The target is the HicA family toxin of a type II toxin-antitoxin system, or possibly one domain of it.

Target sequence: MSRLNPCKRRDFIKKLRKLGFEQPRSGTRHQFMIYQQYRLTIPSNSEYSVPQLKMMIKEVENIMSREITIDEWNEL

Starting binder, a nanobody, numbered sequentially along the chain: QVQLAESGGGLVQPGGSLRLSCSASGGIDIFYIMGWYRQAPGKQRELVASILITGKGYTNYADSVKGRFTISRDNVEKRVYLEMNNLKPEDTAVYYCNAILDGTHYWGQGTQVTVSS

Predicted structure:
Amino acid sequence: MSRLNPCKRRDFIKKLRKLGFEQPRSGTRHQFMIYQQYRLTIPSNSEYSVPQLKMMIKEVENIMSREITIDEWNEL
Amino acid sequence: QVQLAESGGGLVQPGGSLRLSCSASGGIDIFYIMGWYRQAPGKQRELVASILITGKGYTNYADSVKGRFTISRDNVEKRVYLEMNNLKPEDTAVYYCNAILDGTHYWGQGTQVTVSS
């Protein structure tokens, strides 16, 4: 059974790039990344806890209209 | 100069089967994820299935095709396949091969799949 682990912001960004998100852009107060016409805000903390990461991955799933399993996420 | 080539589309009766194939110039091993999307007239392009090219090759499927479609890769032929079984009229669409490298999406030209009696 695969476990989700805390994730550095830098590594989260790399995984989103692999999923097809564009390079991060600076917004007015935070970075964001674009998938097609949708934006995902990138929180400024350097590392995301498992609870925060779960919420962020859920948002990614909603933007992409697809599931991302823990095994898939860990393999990215 | 990456080029994706699809094959295997066609006209089938409900309940029928088709196998789509996708190859890439220079092979598939440079990509992180490959997959199939489809677009029916008047609808948005939607993910059908995807497969990680690296690692264990984890797959993901749209709910509407789970149990009927299977995505796979062939390491000898360097191709990605979509086996479509028990096809339904609502599966009628243009199917596009998709590959992702470093945030860039590459698309094939599309192959028509038509399910009609």

Every structure and every effect on binding described here was computed by a structure prediction model, not measured in a laboratory.

The first round made three substitutions in the binder, one in each binding loop: I33P in CDR1, T54R in CDR2 and D102F in CDR3. What the old residues touched cannot be said, because the starting binder had no reliably predicted placement on the target. Predicted affinity after the three substitutions stood below that of the starting design, which remained the current lead. The variant could not be placed reliably either, so no contacts explain the result. Proline restricts the backbone and may have disturbed CDR1, but the three effects cannot be separated.

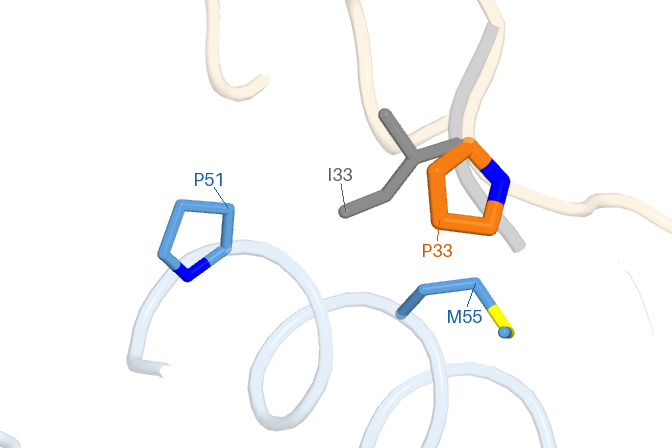
Close-up of I33P, with the old side chain in gray, the new one in orange and target residues P51 and M55 in blue, the old binder being laid onto the new pose. The close-ups each come from a single predicted structure, whose polar contacts are dashed; a bond that most other predictions lack is treated as absent in the text.

The second round tested I100F alone, in the middle of the binder's CDR3. I100 is a branched, greasy residue, and its contacts were still unknown; phenylalanine keeps the greasy character but is larger and aromatic. The I100F variant was predicted to show weaker binding than the current lead, which was kept. Again no dependable pose emerged. The result hints that extra bulk was unwelcome here, though one substitution cannot establish that.

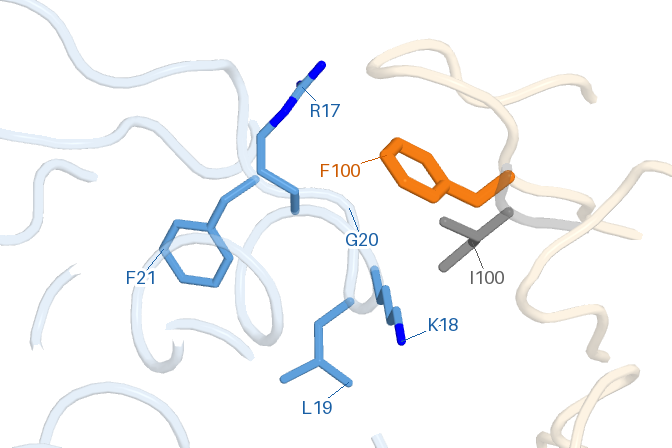
Close-up of I100F with target residues R17, K18, L19, G20 and F21.

The third round moved to CDR2 with K56D and Y58Q. The first reverses a charge, and the second replaces an aromatic ring with a smaller polar side chain. Neither old residue had a contact that could be trusted. The predicted outcome of the pair was a loss of binding to the target, and the current lead stayed unchanged. With the placement still unresolved, the contacts offer no explanation, and the loss cannot be assigned to either substitution.

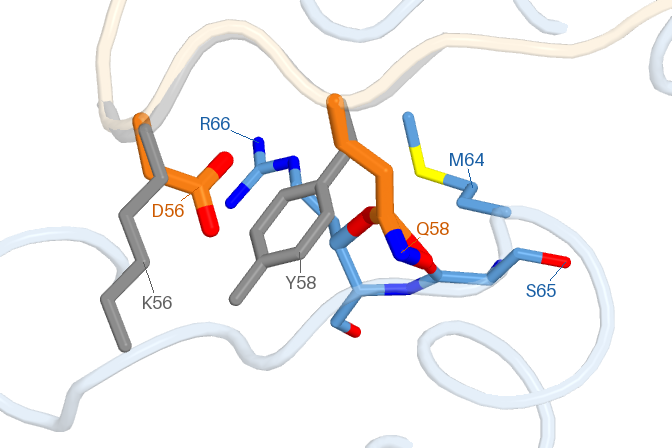
Close-up of Y58Q and K56D with target residues M64, S65 and R66, the old binder laid onto the new pose.

The fourth round returned to CDR3 with I100G, which removes the side chain altogether. Applied to this binder, I100G was predicted to be beneficial for binding the target, by a clear margin, and it became the current lead. The binder could now be placed, with G100 lying at the edge of contact with the target's K18 and L19. Since phenylalanine had done worse than isoleucine here and glycine did better, the likely reason is that this part of the loop has little room for a side chain.

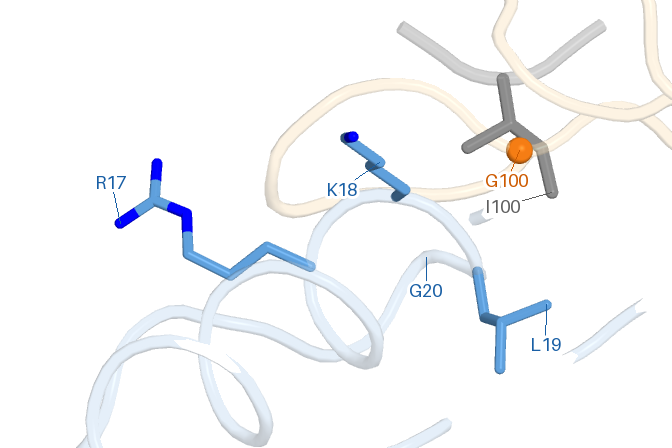
Close-up of I100G with target residues R17, K18, L19 and G20.

The fifth round combined Y32N in CDR1, Y58I in CDR2 and L101E in CDR3. In the current lead, Y32 lay against the target's K18, Y58 rested on D71 and E75, and L101 only skirted R17, K18 and G20. Together the three substitutions were expected to improve binding by a large margin, and all were carried forward. N32 still lay against K18 and added a hydrogen bond from its side chain to that residue's backbone. I58 covered D71, E72 and E75, while E101 remained peripheral. Elsewhere, binder residue Y37 gained a side-chain hydrogen bond to the backbone of M64, and D102 lost its salt bridge with R17. The new N32 bond probably helped, but this round cannot divide the credit.

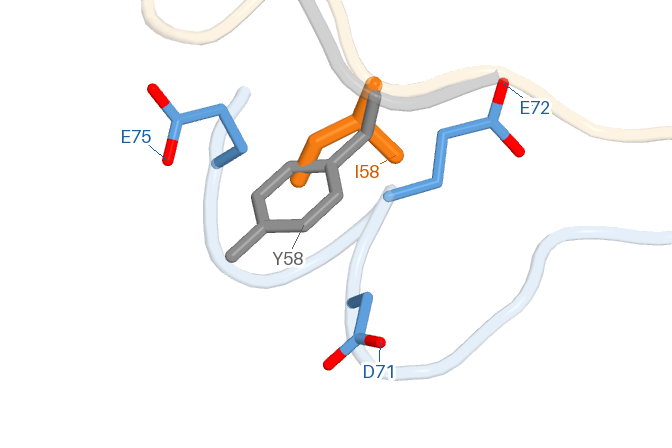
Close-up of Y58I with target residues D71, E72 and E75.

The sixth round tested G103M in CDR3. G103 met the target through its backbone, which shared a hydrogen bond with the backbone of R17. Within the binder, the G103M change sharply decreased its predicted affinity for the target, so G103 was retained. The variant no longer had a dependable pose. Methionine adds a long side chain where glycine has none, and that bulk probably interfered with the close approach of the two backbones.

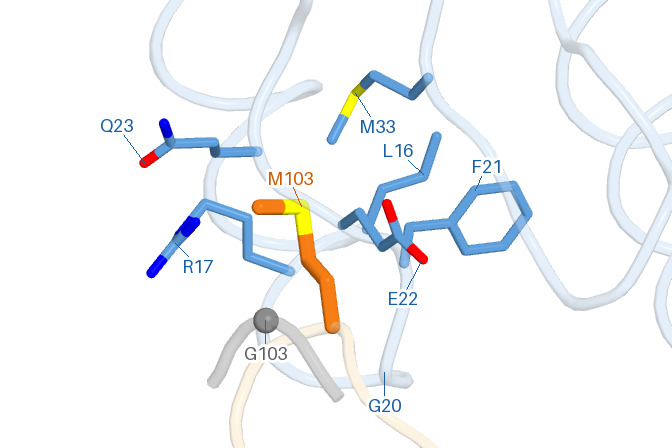
Close-up of G103M with target residues L16, R17, G20, F21, E22, Q23 and M33, the variant laid onto the earlier design's pose.

The seventh round placed an acid in CDR2 with G55E. G55 had only a marginal contact with the target's E75. Predicted affinity after G55E stood level with that of the current lead, which was left as it was. E55 formed no lasting contact of its own. Its neighbor K56 exchanged a backbone hydrogen bond to E75 for a salt bridge with the same residue. That exchange may have been roughly even, while an acid at position 55 had little to offer an acidic neighbor.

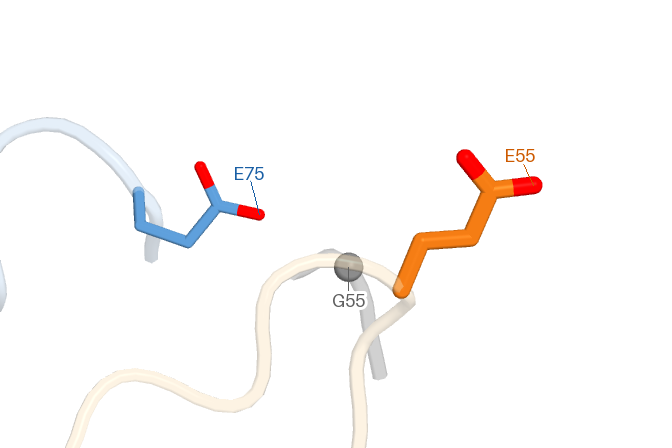
Close-up of G55E with target residue E75.

The eighth round paired N32K in CDR1 with N98D in CDR3. N32 lay against K18 and hydrogen-bonded to its backbone; N98 had a slight contact with Y35. The double variant was predicted to show weaker binding than the current lead, and neither substitution was kept. K32 reached K18 and L76 but lost the hydrogen bond and brought two positive charges close together. D98 lost touch with the target, and H105 gave up its hydrogen bond to the backbone of G20. Repulsion between K32 and K18 is a plausible cause, although N98D may have contributed.

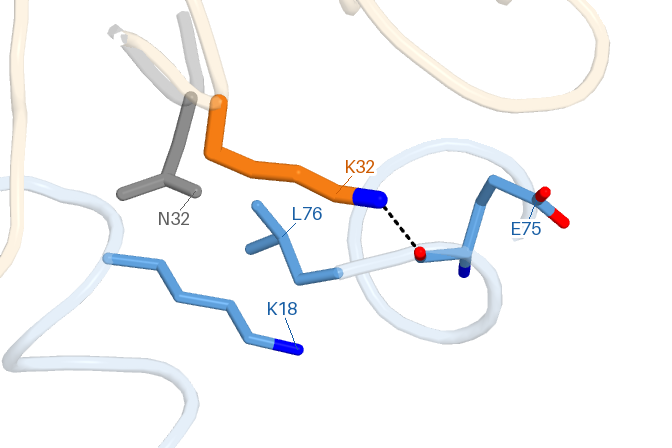
Close-up of N32K with target residues K18, E75 and L76.

The ninth round tested I58F in CDR2, exchanging a compact aliphatic side chain for a flat aromatic one. I58 lay across D71, E72 and E75 on the target. The predicted outcome of I58F was a large loss of binding to the target, and I58 stayed. F58 still covered E72 and E75 but no longer D71. Y37 lost its hydrogen bond to the backbone of M64, even as D102 regained a salt bridge with R17. The larger ring probably fitted this site less well than isoleucine.

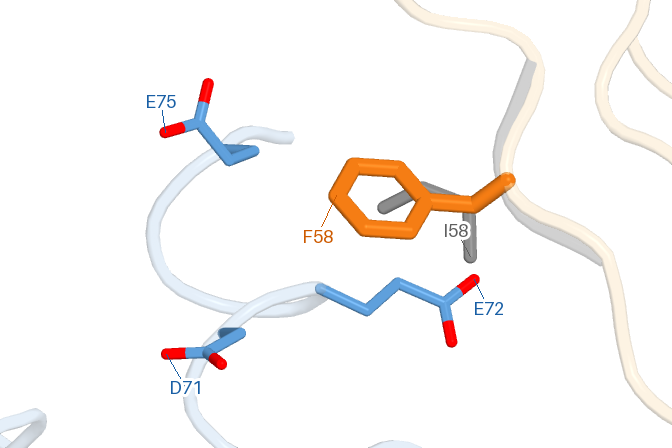
Close-up of I58F with target residues D71, E72 and E75, the old binder laid onto the new pose.

The tenth round kept to the same position with I58Y, restoring the starting residue in the current lead. The substitution put a ring with a polar hydroxyl in place of I58, which lay over D71, E72 and E75. Applied to this binder, I58Y was predicted to be strongly detrimental to binding the target, and the current lead was retained. Y58 touched the same three residues, so its own contacts do not explain the loss. The whole pose shifted, however, and the hydrogen bonds from N32 to K18 and from Y37 to M64 disappeared. As with phenylalanine, the size of the ring is the likely problem.

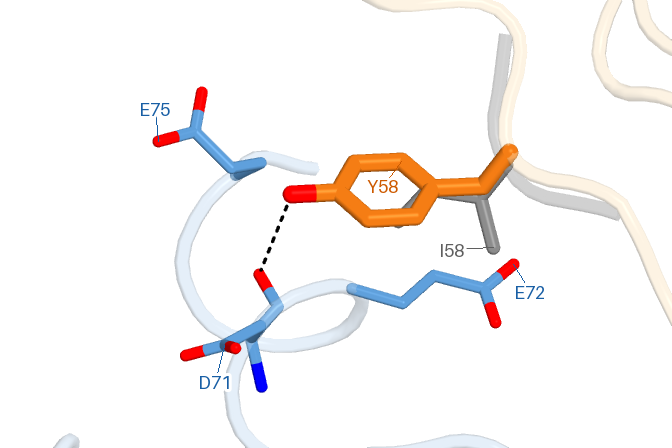
Close-up of I58Y with target residues D71, E72 and E75, the old binder laid onto the new pose.

The eleventh round came back to CDR1 with N32E. N32 lay against K18 and hydrogen-bonded to its backbone, and an acid beside a lysine might seem a natural match. N32E was nevertheless expected to weaken binding severely, and it was not adopted. E32 stayed against K18, but no salt bridge between them appeared and the hydrogen bond was gone, as was the one from Y37 to M64. Both lysine and glutamate lost the N32 bond, so that loss is a likely common factor.

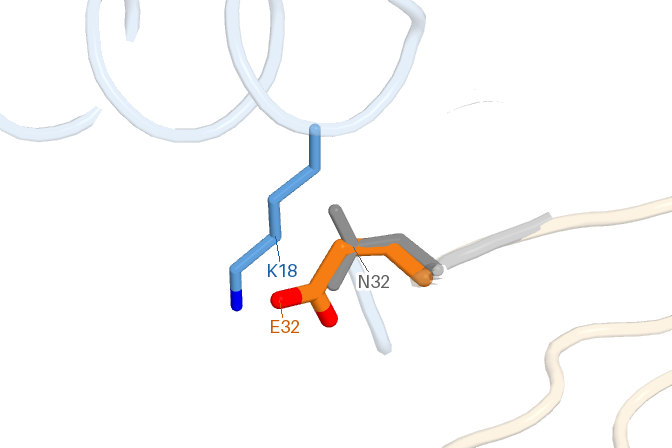
Close-up of N32E with target residue K18.

The twelfth round tested I30S, also in CDR1, exchanging a greasy side chain for a small polar one. I30 had no lasting contact with the target. Within the binder, the I30S change increased its predicted affinity for the target, a clear gain, and S30 joined the current lead. S30 made no lasting contact either. The only recorded difference was that Y37 now also lay against S65, which is too little to explain the result with any certainty.

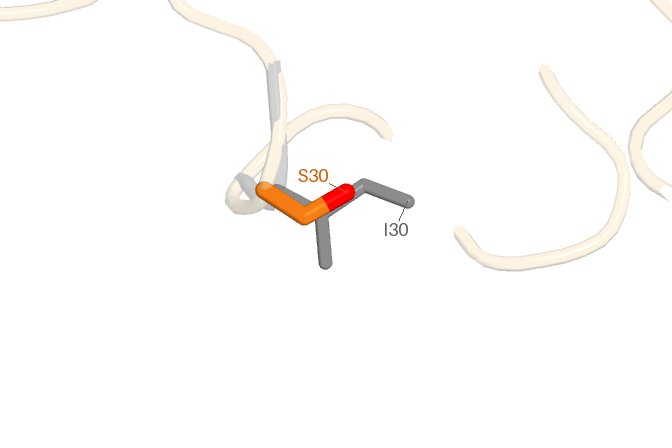
Close-up of I30S, with no target residue close enough to be drawn.

The thirteenth round tested G100L, putting a greasy side chain back in the middle of CDR3. G100 skimmed K18, L19 and G20. Predicted affinity after G100L stood far below that of the current lead, and G100 was kept. L100 did gain a greasy contact with L19, but I33 was displaced from L19 to L76, and the hydrogen bonds from N32 to K18 and from Y37 to M64 were lost. As with phenylalanine and isoleucine before it, the added bulk probably crowded the site.

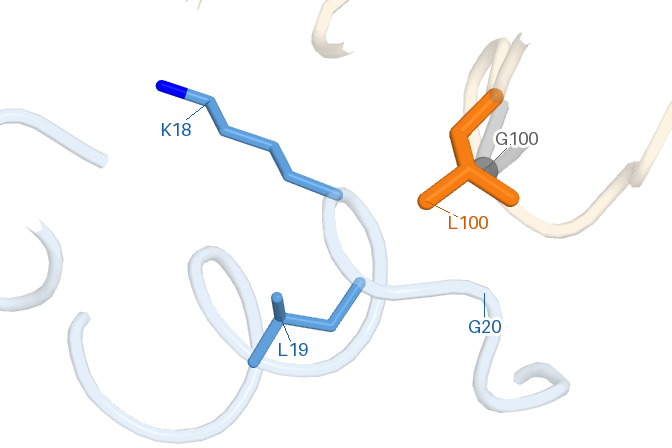
Close-up of G100L with target residues K18, L19 and G20.

The fourteenth round combined S50K and G55Q in CDR2 with E101D in CDR3. S50 hydrogen-bonded to R66 and E72, whereas G55 and E101 sat at the margins, near E75 and near R17, K18 and G20 respectively. The triple variant was predicted to show much weaker binding than the current lead, which was unchanged. No reliable pose remained. Lysine at position 50 would bring a large, positively charged side chain near R66, a possible cause, but the round does not isolate it.

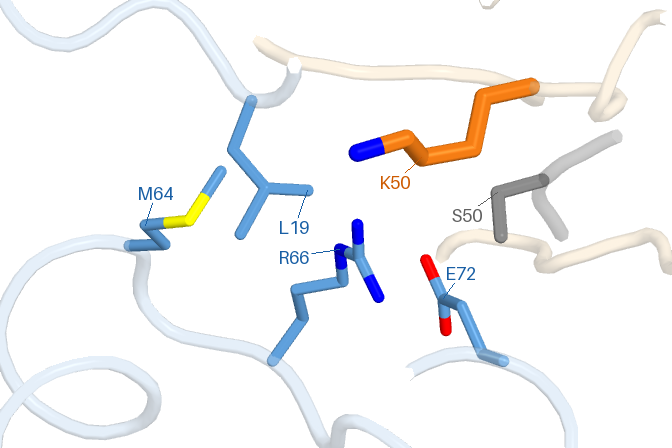
Close-up of S50K with target residues L19, M64, R66 and E72.

The fifteenth round joined I33L in CDR1 to N98G and E101P in CDR3. I33 rested on L19, N98 grazed Y35, and E101 lay at the fringe near R17, K18 and G20. The predicted outcome of the combination was a large loss of binding to the target, and none of it was carried forward. The placement became unreliable, so the contacts cannot show which substitution did the damage. Proline's restriction of the CDR3 backbone is one possibility.

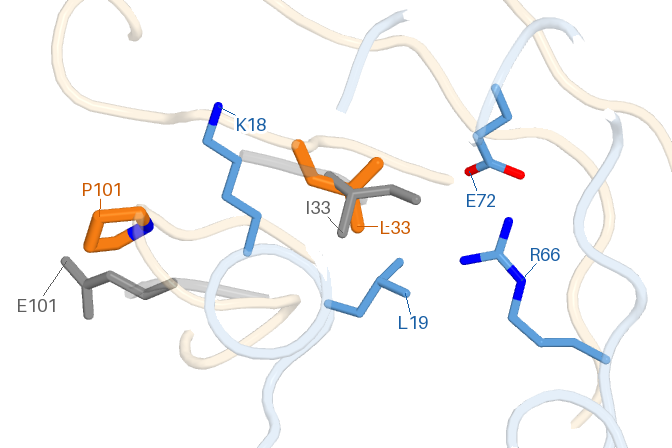
Close-up of I33L and E101P with target residues K18, L19, R66 and E72.

The sixteenth round paired I33Y in CDR1 with H105I in CDR3. I33 lay against L19; H105 hydrogen-bonded to the backbone of G20 and rested on Y35 and Q36. Applied to this binder, the pair was predicted to be beneficial for binding the target, a clear gain, and both became part of the current lead. Y33 kept the contact with L19 and added a side-chain hydrogen bond to its backbone. I105 gave up the histidine's hydrogen bond but covered G20, Y35 and Q36, and W107 gained a hydrogen bond to Q36. Tyrosine's mix of ring and hydroxyl probably suited L19, though the two substitutions were not tested apart.

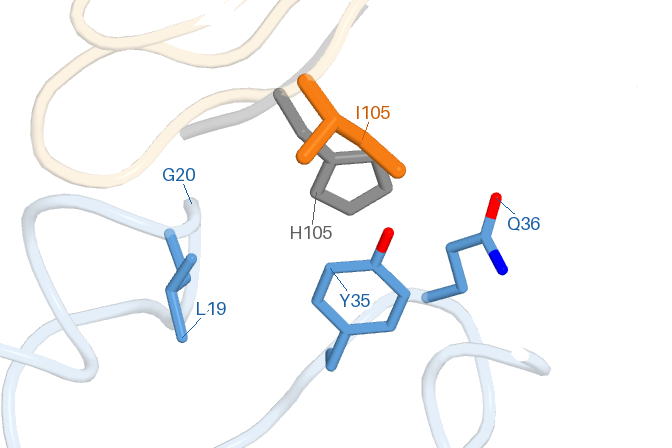
Close-up of H105I with target residues L19, G20, Y35 and Q36.

The seventeenth round tested Y33E in CDR1 with E101D in CDR3. Y33 both covered L19 and hydrogen-bonded to its backbone, while E101 remained peripheral near R17, K18 and G20. The pair was expected to weaken binding greatly, and the current lead stood. No dependable pose survived. Replacing an aromatic ring with a charged side chain beside greasy L19 is a likely cause, but E101D changed at the same time.

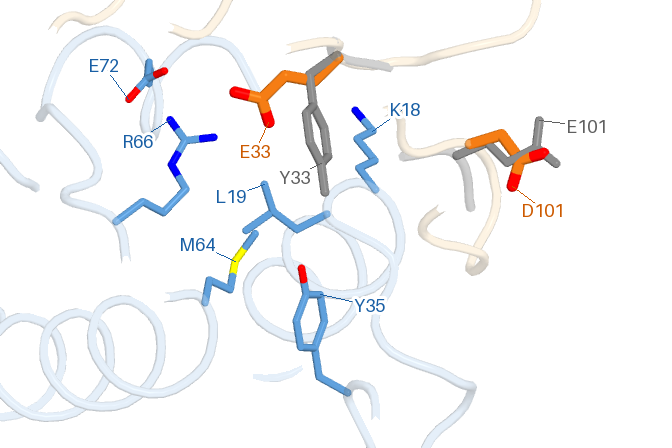
Close-up of Y33E and E101D with target residues K18, L19, Y35, M64, R66 and E72, the variant laid onto the earlier design's pose.

The best design overall was therefore the lead from the sixteenth round, carrying I30S, Y32N, I33Y, Y58I, I100G, L101E and H105I. Its predicted binding was far stronger than the starting design's, and its placement on the target was predicted with confidence.

Final binder sequence: QVQLAESGGGLVQPGGSLRLSCSASGGIDSFNYMGWYRQAPGKQRELVASILITGKGITNYADSVKGRFTISRDNVEKRVYLEMNNLKPEDTAVYYCNAGEDGTIYWGQGTQVTVSS

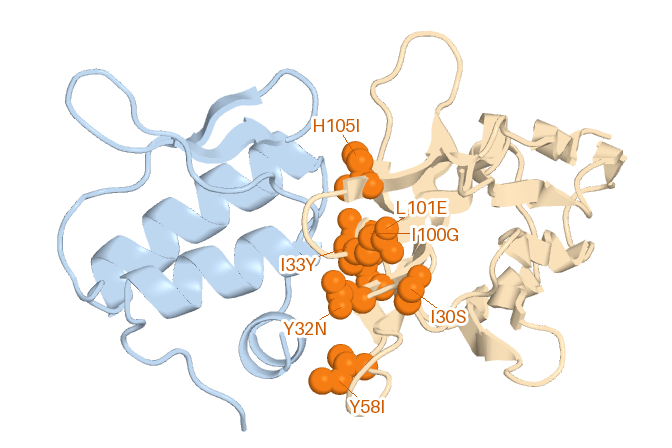
The whole final complex, with the target in pale blue, the binder in pale orange and the side chains that differ from the start as orange spheres.

The predictions favor a binder that meets this target with compact side chains and well-placed polar groups. In CDR1, position 32 wanted a small, neutral, polar residue: asparagine bonded to the backbone of K18, while lysine and glutamate lost that bond. Position 33 seemed to favor tyrosine against L19, though it was tested only in company. In CDR2, isoleucine at position 58 suited D71, E72 and E75 better than either aromatic ring. S50 served R66 and E72 with hydrogen bonds and is best left small, with the caution that its lysine variant was not isolated. Position 55 tolerated glutamate without benefit.

In CDR3, glycine was favored at position 100, where larger greasy residues did worse, and at 103, where the backbone pairs with R17. A greasy residue at 105 appeared to suit G20, Y35 and Q36, but its gain was shared with I33Y. The role of position 101 remains open. Framework residues matter too: Y37 bonded to the backbone of M64, and that bond vanished in several of the variants that were predicted to bind less well. What to avoid, on these predictions, is bulk at 100 and 103, aromatic rings at 58, and charge at 32 and probably 33.